Substitutions in a nanobody designed against a CENP-V/GFA domain protein

The starting nanobody used all three of its CDR loops and part of its framework to contact the target, a CENP-V/GFA domain-containing protein from Sistotremastrum. Every structure and binding outcome described here was computed, and none was measured in an assay.

Target sequence: MSTPAAAEPASQTYKGHCHCGKFAYEFKHPSLDEYKAMTCNCSICSRKAYVHSKFLPVDDITFTSGSREELSKYIWKNGVVHHLFCPVDGCAVGAYVAPQNAMSINLNNVEDIDIAKVDKFMNNGKDS

Starting nanobody: QVQLQESGGGLVQAGGSLRLSCAASGRDDRVDVMGWFRQAPGKEREFVAAVNIYSGYTYNADSVKGRFTISRDNAKNTVSLQMNSLKPEDTAVYYCAAMWLDNREPRVGYYWGQGTQVTVSS

Folding the sequences together gives this model.
Amino acid sequence: MSTPAAAEPASQTYKGHCHCGKFAYEFKHPSLDEYKAMTCNCSICSRKAYVHSKFLPVDDITFTSGSREELSKYIWKNGVVHHLFCPVDGCAVGAYVAPQNAMSINLNNVEDIDIAKVDKFMNNGKDS
Amino acid sequence: QVQLQESGGGLVQAGGSLRLSCAASGRDDRVDVMGWFRQAPGKEREFVAAVNIYSGYTYNADSVKGRFTISRDNAKNTVSLQMNSLKPEDTAVYYCAAMWLDNREPRVGYYWGQGTQVTVSS
Repeated sequence: MSTPAAAEPASQTYKGHCHCGKFAYEFKHPSLDEYKAMTCNCSICSRKAYVHSKFLPVDDITFTSGSREELSKYIWKNGVVHHLFCPVDGCAVGAYVAPQNAMSINLNNVEDIDIAKVDKFMNNGKDS
Repeated sequence: QVQLQESGGGLVQAGGSLRLSCAASGRDDRVDVMGWFRQAPGKEREFVAAVNIYSGYTYNADSVKGRFTISRDNAKNTVSLQMNSLKPEDTAVYYCAAMWLDNREPRVGYYWGQGTQVTVSS
């Protein structure tokens, strides 16, 4: 009857924002020192220069300025993923997966981290 | 492994209705969403509608909102798509999909059915 314990590292609260500050948000995520973030070589992800967090249920992301619904969206390919960005400065906020009602956060917008030191792997989206 | 088999496609006049069904067999505990995609000739496969198999949350693409209703019969492990007020632009092969998010390697995973043709004549 017991649920297996989660294997993830301890979570911390991270904060992110677009460049102009119209959108700011907080979320809990496993420590980025121990998380291997996805990048993707497909045409949209490479142009957005995403470093993706894990997918987070949208209710686990708290906007402290603006709201998810106010972000502009670009729907690419088969309509599953909506690319959310600030309508003022164009900053890529994250990739929303509509059927799952979950999104990744673009870690390039996260405060107080050294993005160059985050471990990364590349998903081969170009051939999908 | 999950296998998906669609049924219910056919020819219908504009304004008419069809009901598609998708029977799932096999098992993959990662799957949390089942849904429908469609592909018209010369176009990319596009999302139509989905239902979360645990919560019952549904999501429809804007192009079919108000006209199509997805539902799931948990006892029979089937997902259905009720398509009303059909238009010629709905003509496509309709594919059932079973989907999951992989949070350790964050990507969307899919199982696909073989598809069923829907043709809407004007």

Numbering runs sequentially along each chain, without an antibody scheme. The nanobody's Val33, Phe47, Ala50 and Met99 gathered around Pro99, in a short target helix. Phe47 also made a backbone hydrogen bond to the target's Asn78, while CDR3 lay across the target's Phe55. Each variant was built from and compared with the template, the best design up to that point. Below, substituted residues are always the nanobody's, and the partners they touch are the target's.

The first variant changed alanine 50 to phenylalanine, methionine 99 to histidine and leucine 101 to serine. Ala50 and Met99 had rested on Pro99, and Leu101 on Phe55, Val97 and Gln100. The combination was predicted to be strongly deleterious, and no reliable complex emerged. Crowding around the proline and loss of nonpolar contact were both plausible causes.

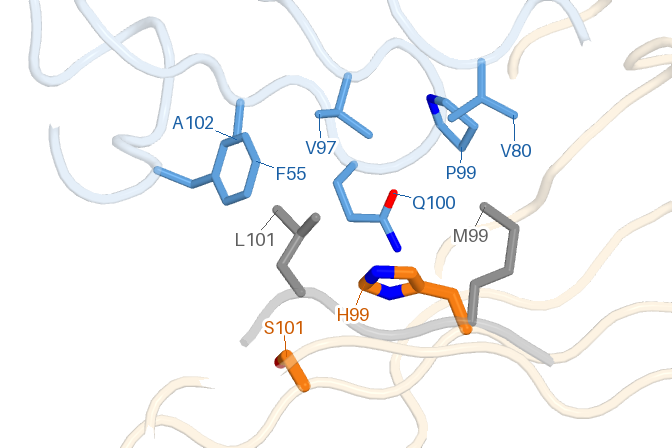
Leucine 101 to serine and methionine 99 to histidine, laid onto the template's pose near target Phe55, Val97 and Pro99, with old side chains gray, new ones orange and target residues blue. Here and below, any dashes link polar atoms that lie close in one sampled model; only those that persist from model to model count as bonds in the text.

Next came leucine 101 to isoleucine, proline 106 to aspartate and tyrosine 110 to arginine, all in CDR3. Leu101 had the partners just described, Pro106 lay against Met38 and Phe55, and Tyr110 grazed Asn78 and Val80. Binding was predicted to weaken greatly. The pose was too uncertain to read, though placing charges near nonpolar surface may have been costly.

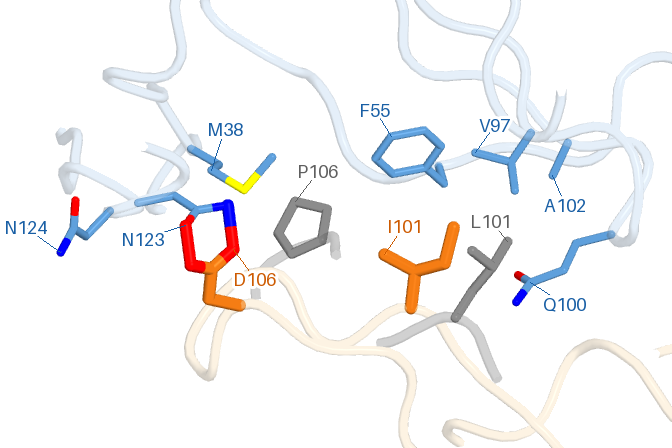
Leucine 101 to isoleucine and proline 106 to aspartate near target Met38, Phe55 and Val97.

Another variant combined tyrosine 59 to tryptophan, leucine 101 to tryptophan and arginine 104 to aspartate. Tyr59 had contacted Ala98 and Leu101 its usual three partners, while Arg104 had no stable one. This set was predicted to be highly deleterious and gave no dependable pose. Tryptophan may have been too bulky at 101.

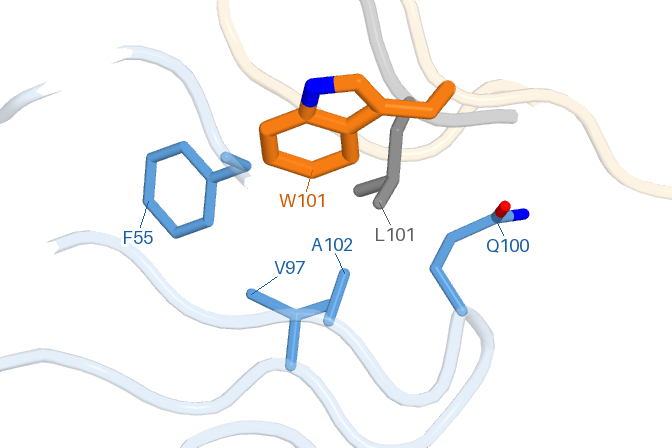
Leucine 101 to tryptophan near target Phe55, Val97 and Gln100.

Tyrosine 59 to tryptophan was then joined with leucine 101 to histidine and arginine 107 to tyrosine. Besides the contacts of Tyr59 and Leu101, this affected Arg107's light touch on Phe55 and Asn123. The variant was predicted to weaken binding, and the nanobody shifted. Trp59 lay along target residues 98 to 101, hydrogen bonding to the Ala98 backbone, and Tyr107 met Lys77. His101 kept only Gln100, however, and the hydrogen bonds from the nanobody's Asp32 to Gln100 and Phe47 to Asn78 disappeared. The gains apparently did not cover these losses.

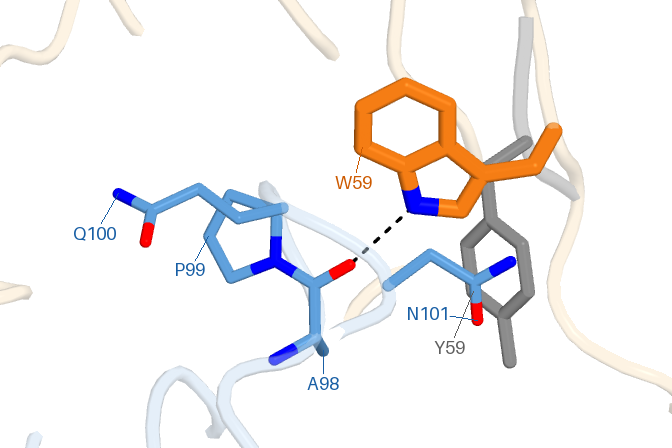
Tyrosine 59 to tryptophan near target Ala98, Pro99, Gln100 and Asn101, with the old binder laid onto the new pose.

Leucine 101 to phenylalanine was tried alone, at the spot bordered by Phe55, Val97 and Gln100. It was predicted to weaken binding severely, leaving no credible pose. Since both side chains are hydrophobic, the site probably selected for leucine's size and shape.

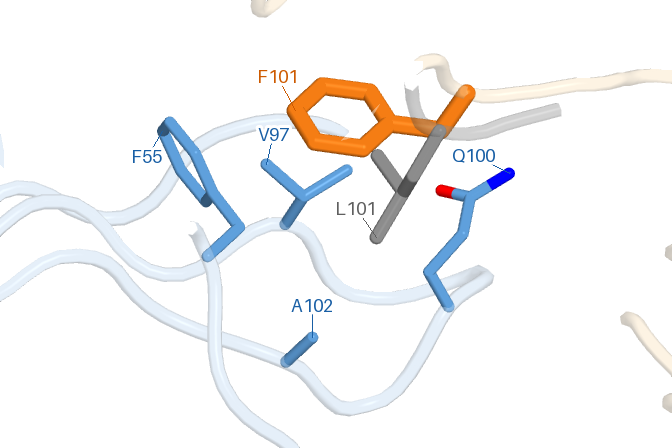
Leucine 101 to phenylalanine near target Phe55, Val97 and Gln100.

Aspartate 32 to asparagine, in CDR1, was paired with proline 106 to aspartate. Asp32 had hydrogen bonded to Gln100, and Pro106 had contacted Met38 and Phe55. The pair was predicted to be strongly deleterious, and the complex could not be placed reliably. Asparagine can still hydrogen bond, so a carboxylate against nonpolar residues was the likelier culprit, though it was not isolated.

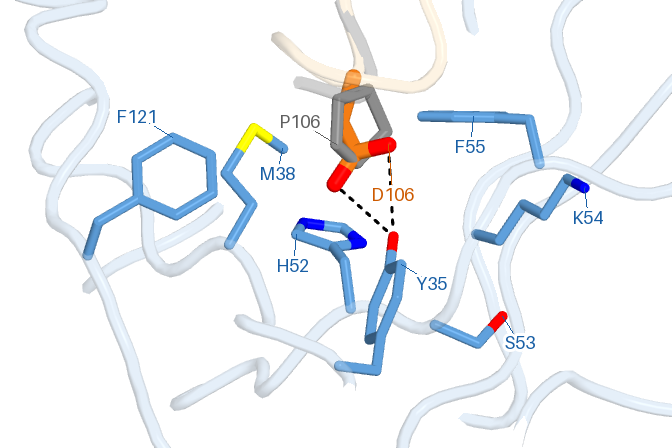
Proline 106 to aspartate near target Met38, His52 and Phe55.

In CDR2, tyrosine 57 to valine and tyrosine 59 to glycine replaced rings that had leaned on Asn101 and Ala98, respectively. Together they were predicted to be deleterious. Val57 only skimmed Asn101 and Gly59 had no lasting partner, suggesting that this loop needed large side chains to reach the target.

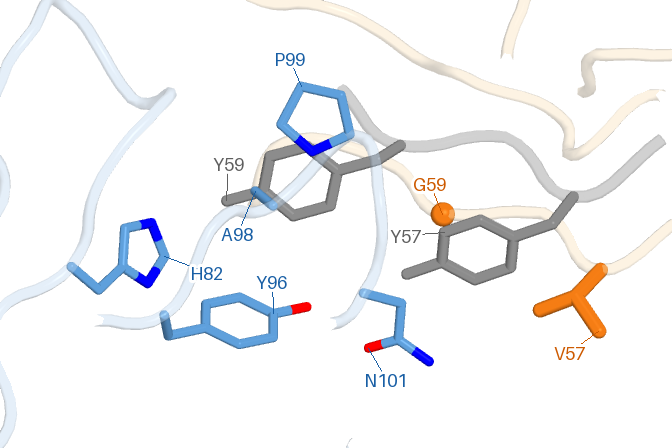
Tyrosine 57 to valine and tyrosine 59 to glycine near target Ala98 and Asn101.

The next variant carried asparagine 103 to serine and glutamate 105 to valine. Asn103 had touched Lys54 and hydrogen bonded to the Phe55 backbone, whereas Glu105 had no steady contact. The pair was predicted to strengthen binding and became the template. Ser103 lightly touched Tyr35, Lys54 and Phe55, and Val105 brushed Met38 and Phe121. Such faint contacts explained little, but valine may have suited those nonpolar neighbors better than a charge did.

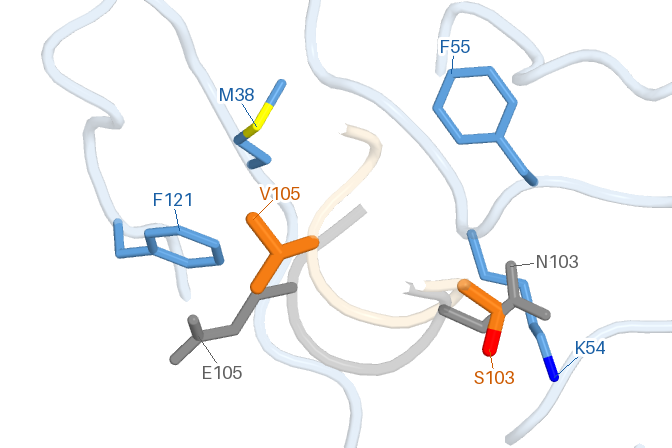
Asparagine 103 to serine and glutamate 105 to valine near target Met38, Lys54, Phe55 and Phe121.

On this template, proline 106 to isoleucine altered the residue facing Met38 and Phe55. It was predicted to be deleterious. Ile106 kept both partners and added His52, so the contacts did not account for the decline. Branching close to the backbone may have strained the loop.

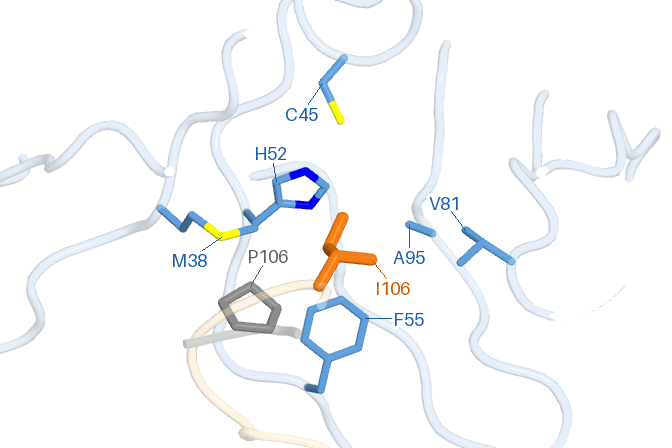
Proline 106 to isoleucine near target Met38, His52 and Phe55.

Proline 106 to leucine, at the same contact with Met38 and Phe55, was predicted to be neutral and was not kept. Leu106 held Phe55 and traded Met38 for Val81. Branching one carbon farther out perhaps let it fit more easily than isoleucine.

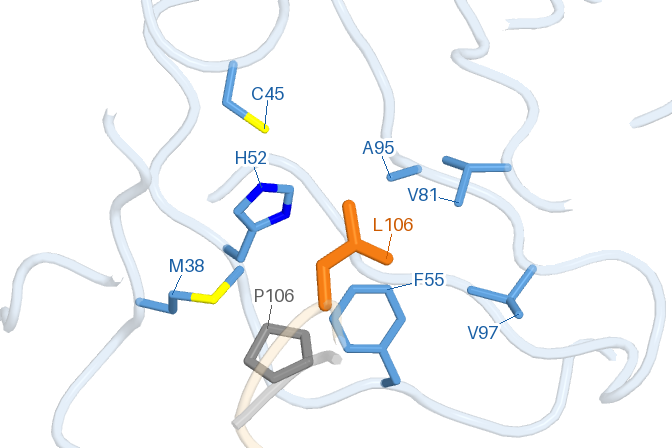
Proline 106 to leucine near target Met38, Phe55 and Val81.

Tyrosine 57 to tryptophan enlarged the CDR2 ring lying on Asn101. This substitution was predicted to be beneficial and entered the template. Trp57 had the same partner, which its broader ring presumably covered more fully.

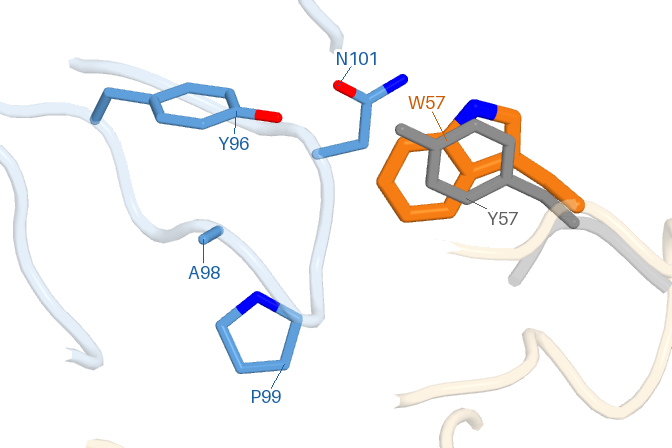
Tyrosine 57 to tryptophan near target Tyr96, Ala98 and Asn101.

Valine 33 to serine and methionine 99 to glutamine followed. Both old residues had pressed on Pro99, and Val33 also on Gln100. The pair was predicted to weaken binding sharply, with no trustworthy pose. A proline ring offers nonpolar surface, which polar replacements probably matched poorly.

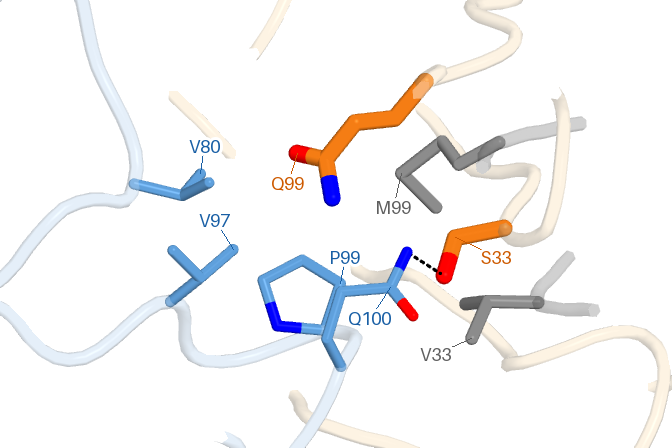
Valine 33 to serine and methionine 99 to glutamine near target Val80, Pro99 and Gln100.

Then came tyrosine 59 to arginine, leucine 101 to histidine and arginine 107 to serine. In the current template, Tyr59 contacted His82 and Ala98, Leu101 contacted Phe55 and Gln100, and Arg107 grazed Asn123. The variant was predicted to be markedly deleterious, and its pose remained unresolved. Losing Leu101 may have been enough, although the other substitutions could have contributed.

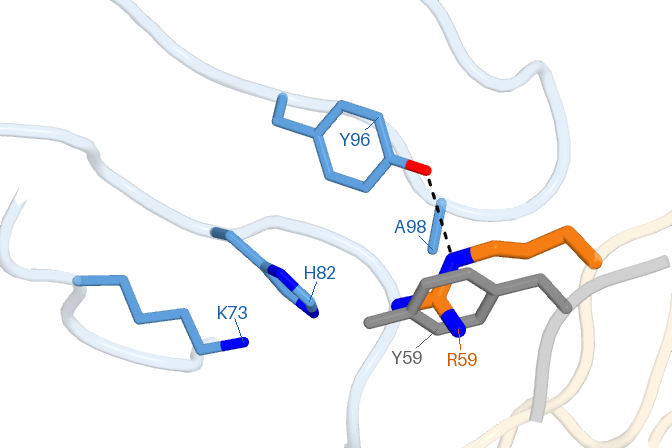
Tyrosine 59 to arginine near target His82, Tyr96 and Ala98.

Serine 103 to asparagine restored the starting residue where the template's backbone hydrogen bonded to that of Phe55. It was predicted to be neutral, and the template stood. Asn103 only brushed Tyr35 and Phe55. This indifference suggested that Val105 had supplied the earlier gain.

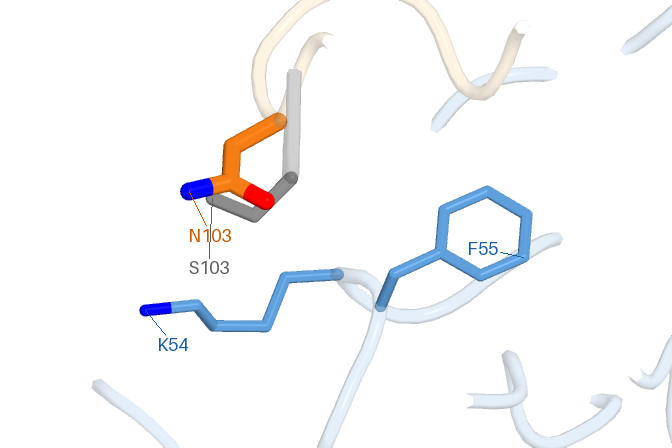
Serine 103 to asparagine near target Lys54 and Phe55.

Serine 103 to asparagine was also combined with proline 106 to leucine and arginine 107 to glycine. Ser103 had bonded to the Phe55 backbone, Pro106 had rested on Met38 and Phe55, and Arg107 had skimmed Asn123. The trio was predicted to strengthen binding and became the template. Asn103 touched Lys54 and bonded to the Phe55 backbone, Leu106 reached Met38, Cys45, Phe55 and Val81, and Gly107 lay lightly against Phe55, Val81 and Val97. The nanobody's Phe47, Arg104 and Val105 also gained contacts with Val80, Phe121 and Asn123, respectively. Asn103 and Leu106 had each been neutral alone, so glycine may have let the loop settle closer, but it was never tested separately.

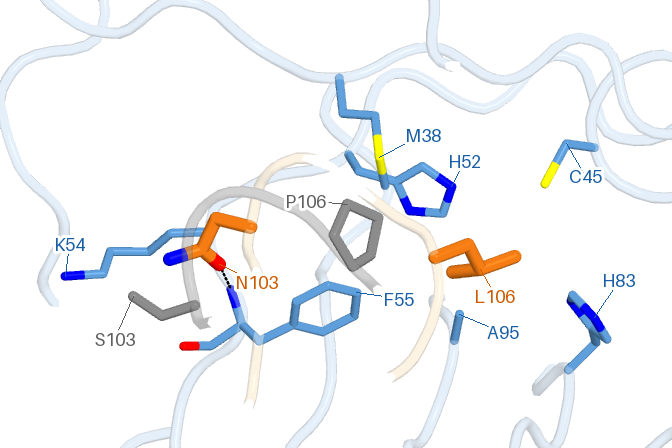
Proline 106 to leucine and serine 103 to asparagine near target Met38, Cys45, Lys54 and Phe55.

Tyrosine 110 to phenylalanine removed the hydroxyl from a residue that now hydrogen bonded to Asn78. The substitution was predicted to be neutral and was not adopted. Phe110 merely grazed Asn78 and Val80, and the nanobody's Phe47 lost Val80. The hydrogen bond apparently contributed little.

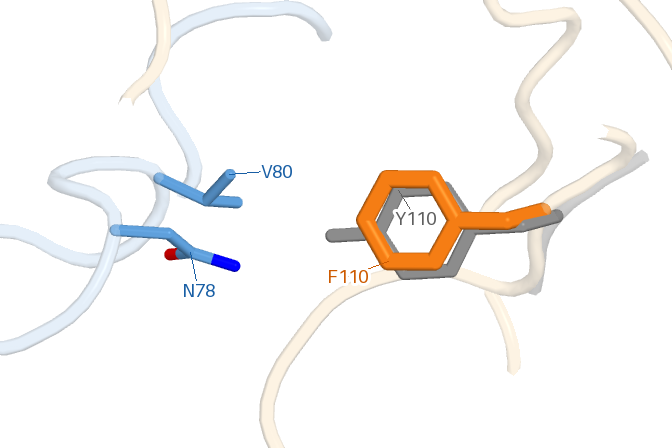
Tyrosine 110 to phenylalanine near target Asn78 and Val80.

Glycine 107 to leucine came with tyrosine 110 to serine. Gly107 had sat near Phe55, Val81 and Val97, and Tyr110 had bonded to Asn78. Binding was predicted to weaken substantially. Leu107 only brushed Asn123 and Ser128, and Ser110 had no steady partner. The nanobody's Val105 gained Met38 and Phe121, but its Asn103 lost Lys54 and the Phe55 hydrogen bond, and its Phe47 lost Val80. Bulk at 107 may have displaced the loop, though losing the ring at 110 could also have mattered.

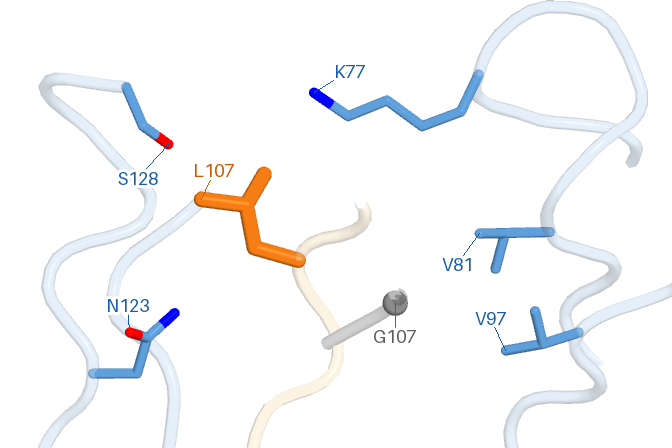
Glycine 107 to leucine near target Val81, Val97, Asn123 and Ser128.

The best design overall was therefore the template carrying Trp57, Val105, Leu106 and Gly107, with position 103 back to asparagine. It was predicted to bind far more strongly than the starting nanobody, through a confidently modelled interface.

Final nanobody: QVQLQESGGGLVQAGGSLRLSCAASGRDDRVDVMGWFRQAPGKEREFVAAVNIYSGWTYNADSVKGRFTISRDNAKNTVSLQMNSLKPEDTAVYYCAAMWLDNRVLGVGYYWGQGTQVTVSS

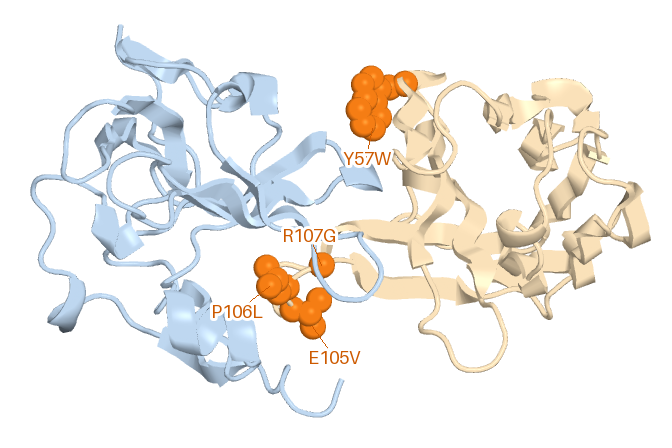
The whole final complex, with the target pale blue, the nanobody pale orange and side chains that differ from the start as orange spheres.

The predictions favored a binder that covered two largely nonpolar areas of this target. Around the target's Pro99, that meant keeping the nanobody's Val33, Phe47, Ala50 and Met99, flanked by large aromatics at 57 and 59 and supported by hydrogen bonds from Asp32 to target Gln100 and from the Phe47 backbone to target Asn78. Around the target's Phe55, it meant leucine at nanobody position 101, since every variant replacing it fared worse, and valine, leucine and glycine together at 105 to 107. Position 103 accepted serine or asparagine, and 110 either tyrosine or phenylalanine. The predictions argued against an aromatic ring at 101 and isoleucine at 106. Less certainly, because these came in combinations, they disfavored polar residues against the target's Pro99, charge at 106, trimming both CDR2 rings, and bulk at 107 alongside a small residue at 110.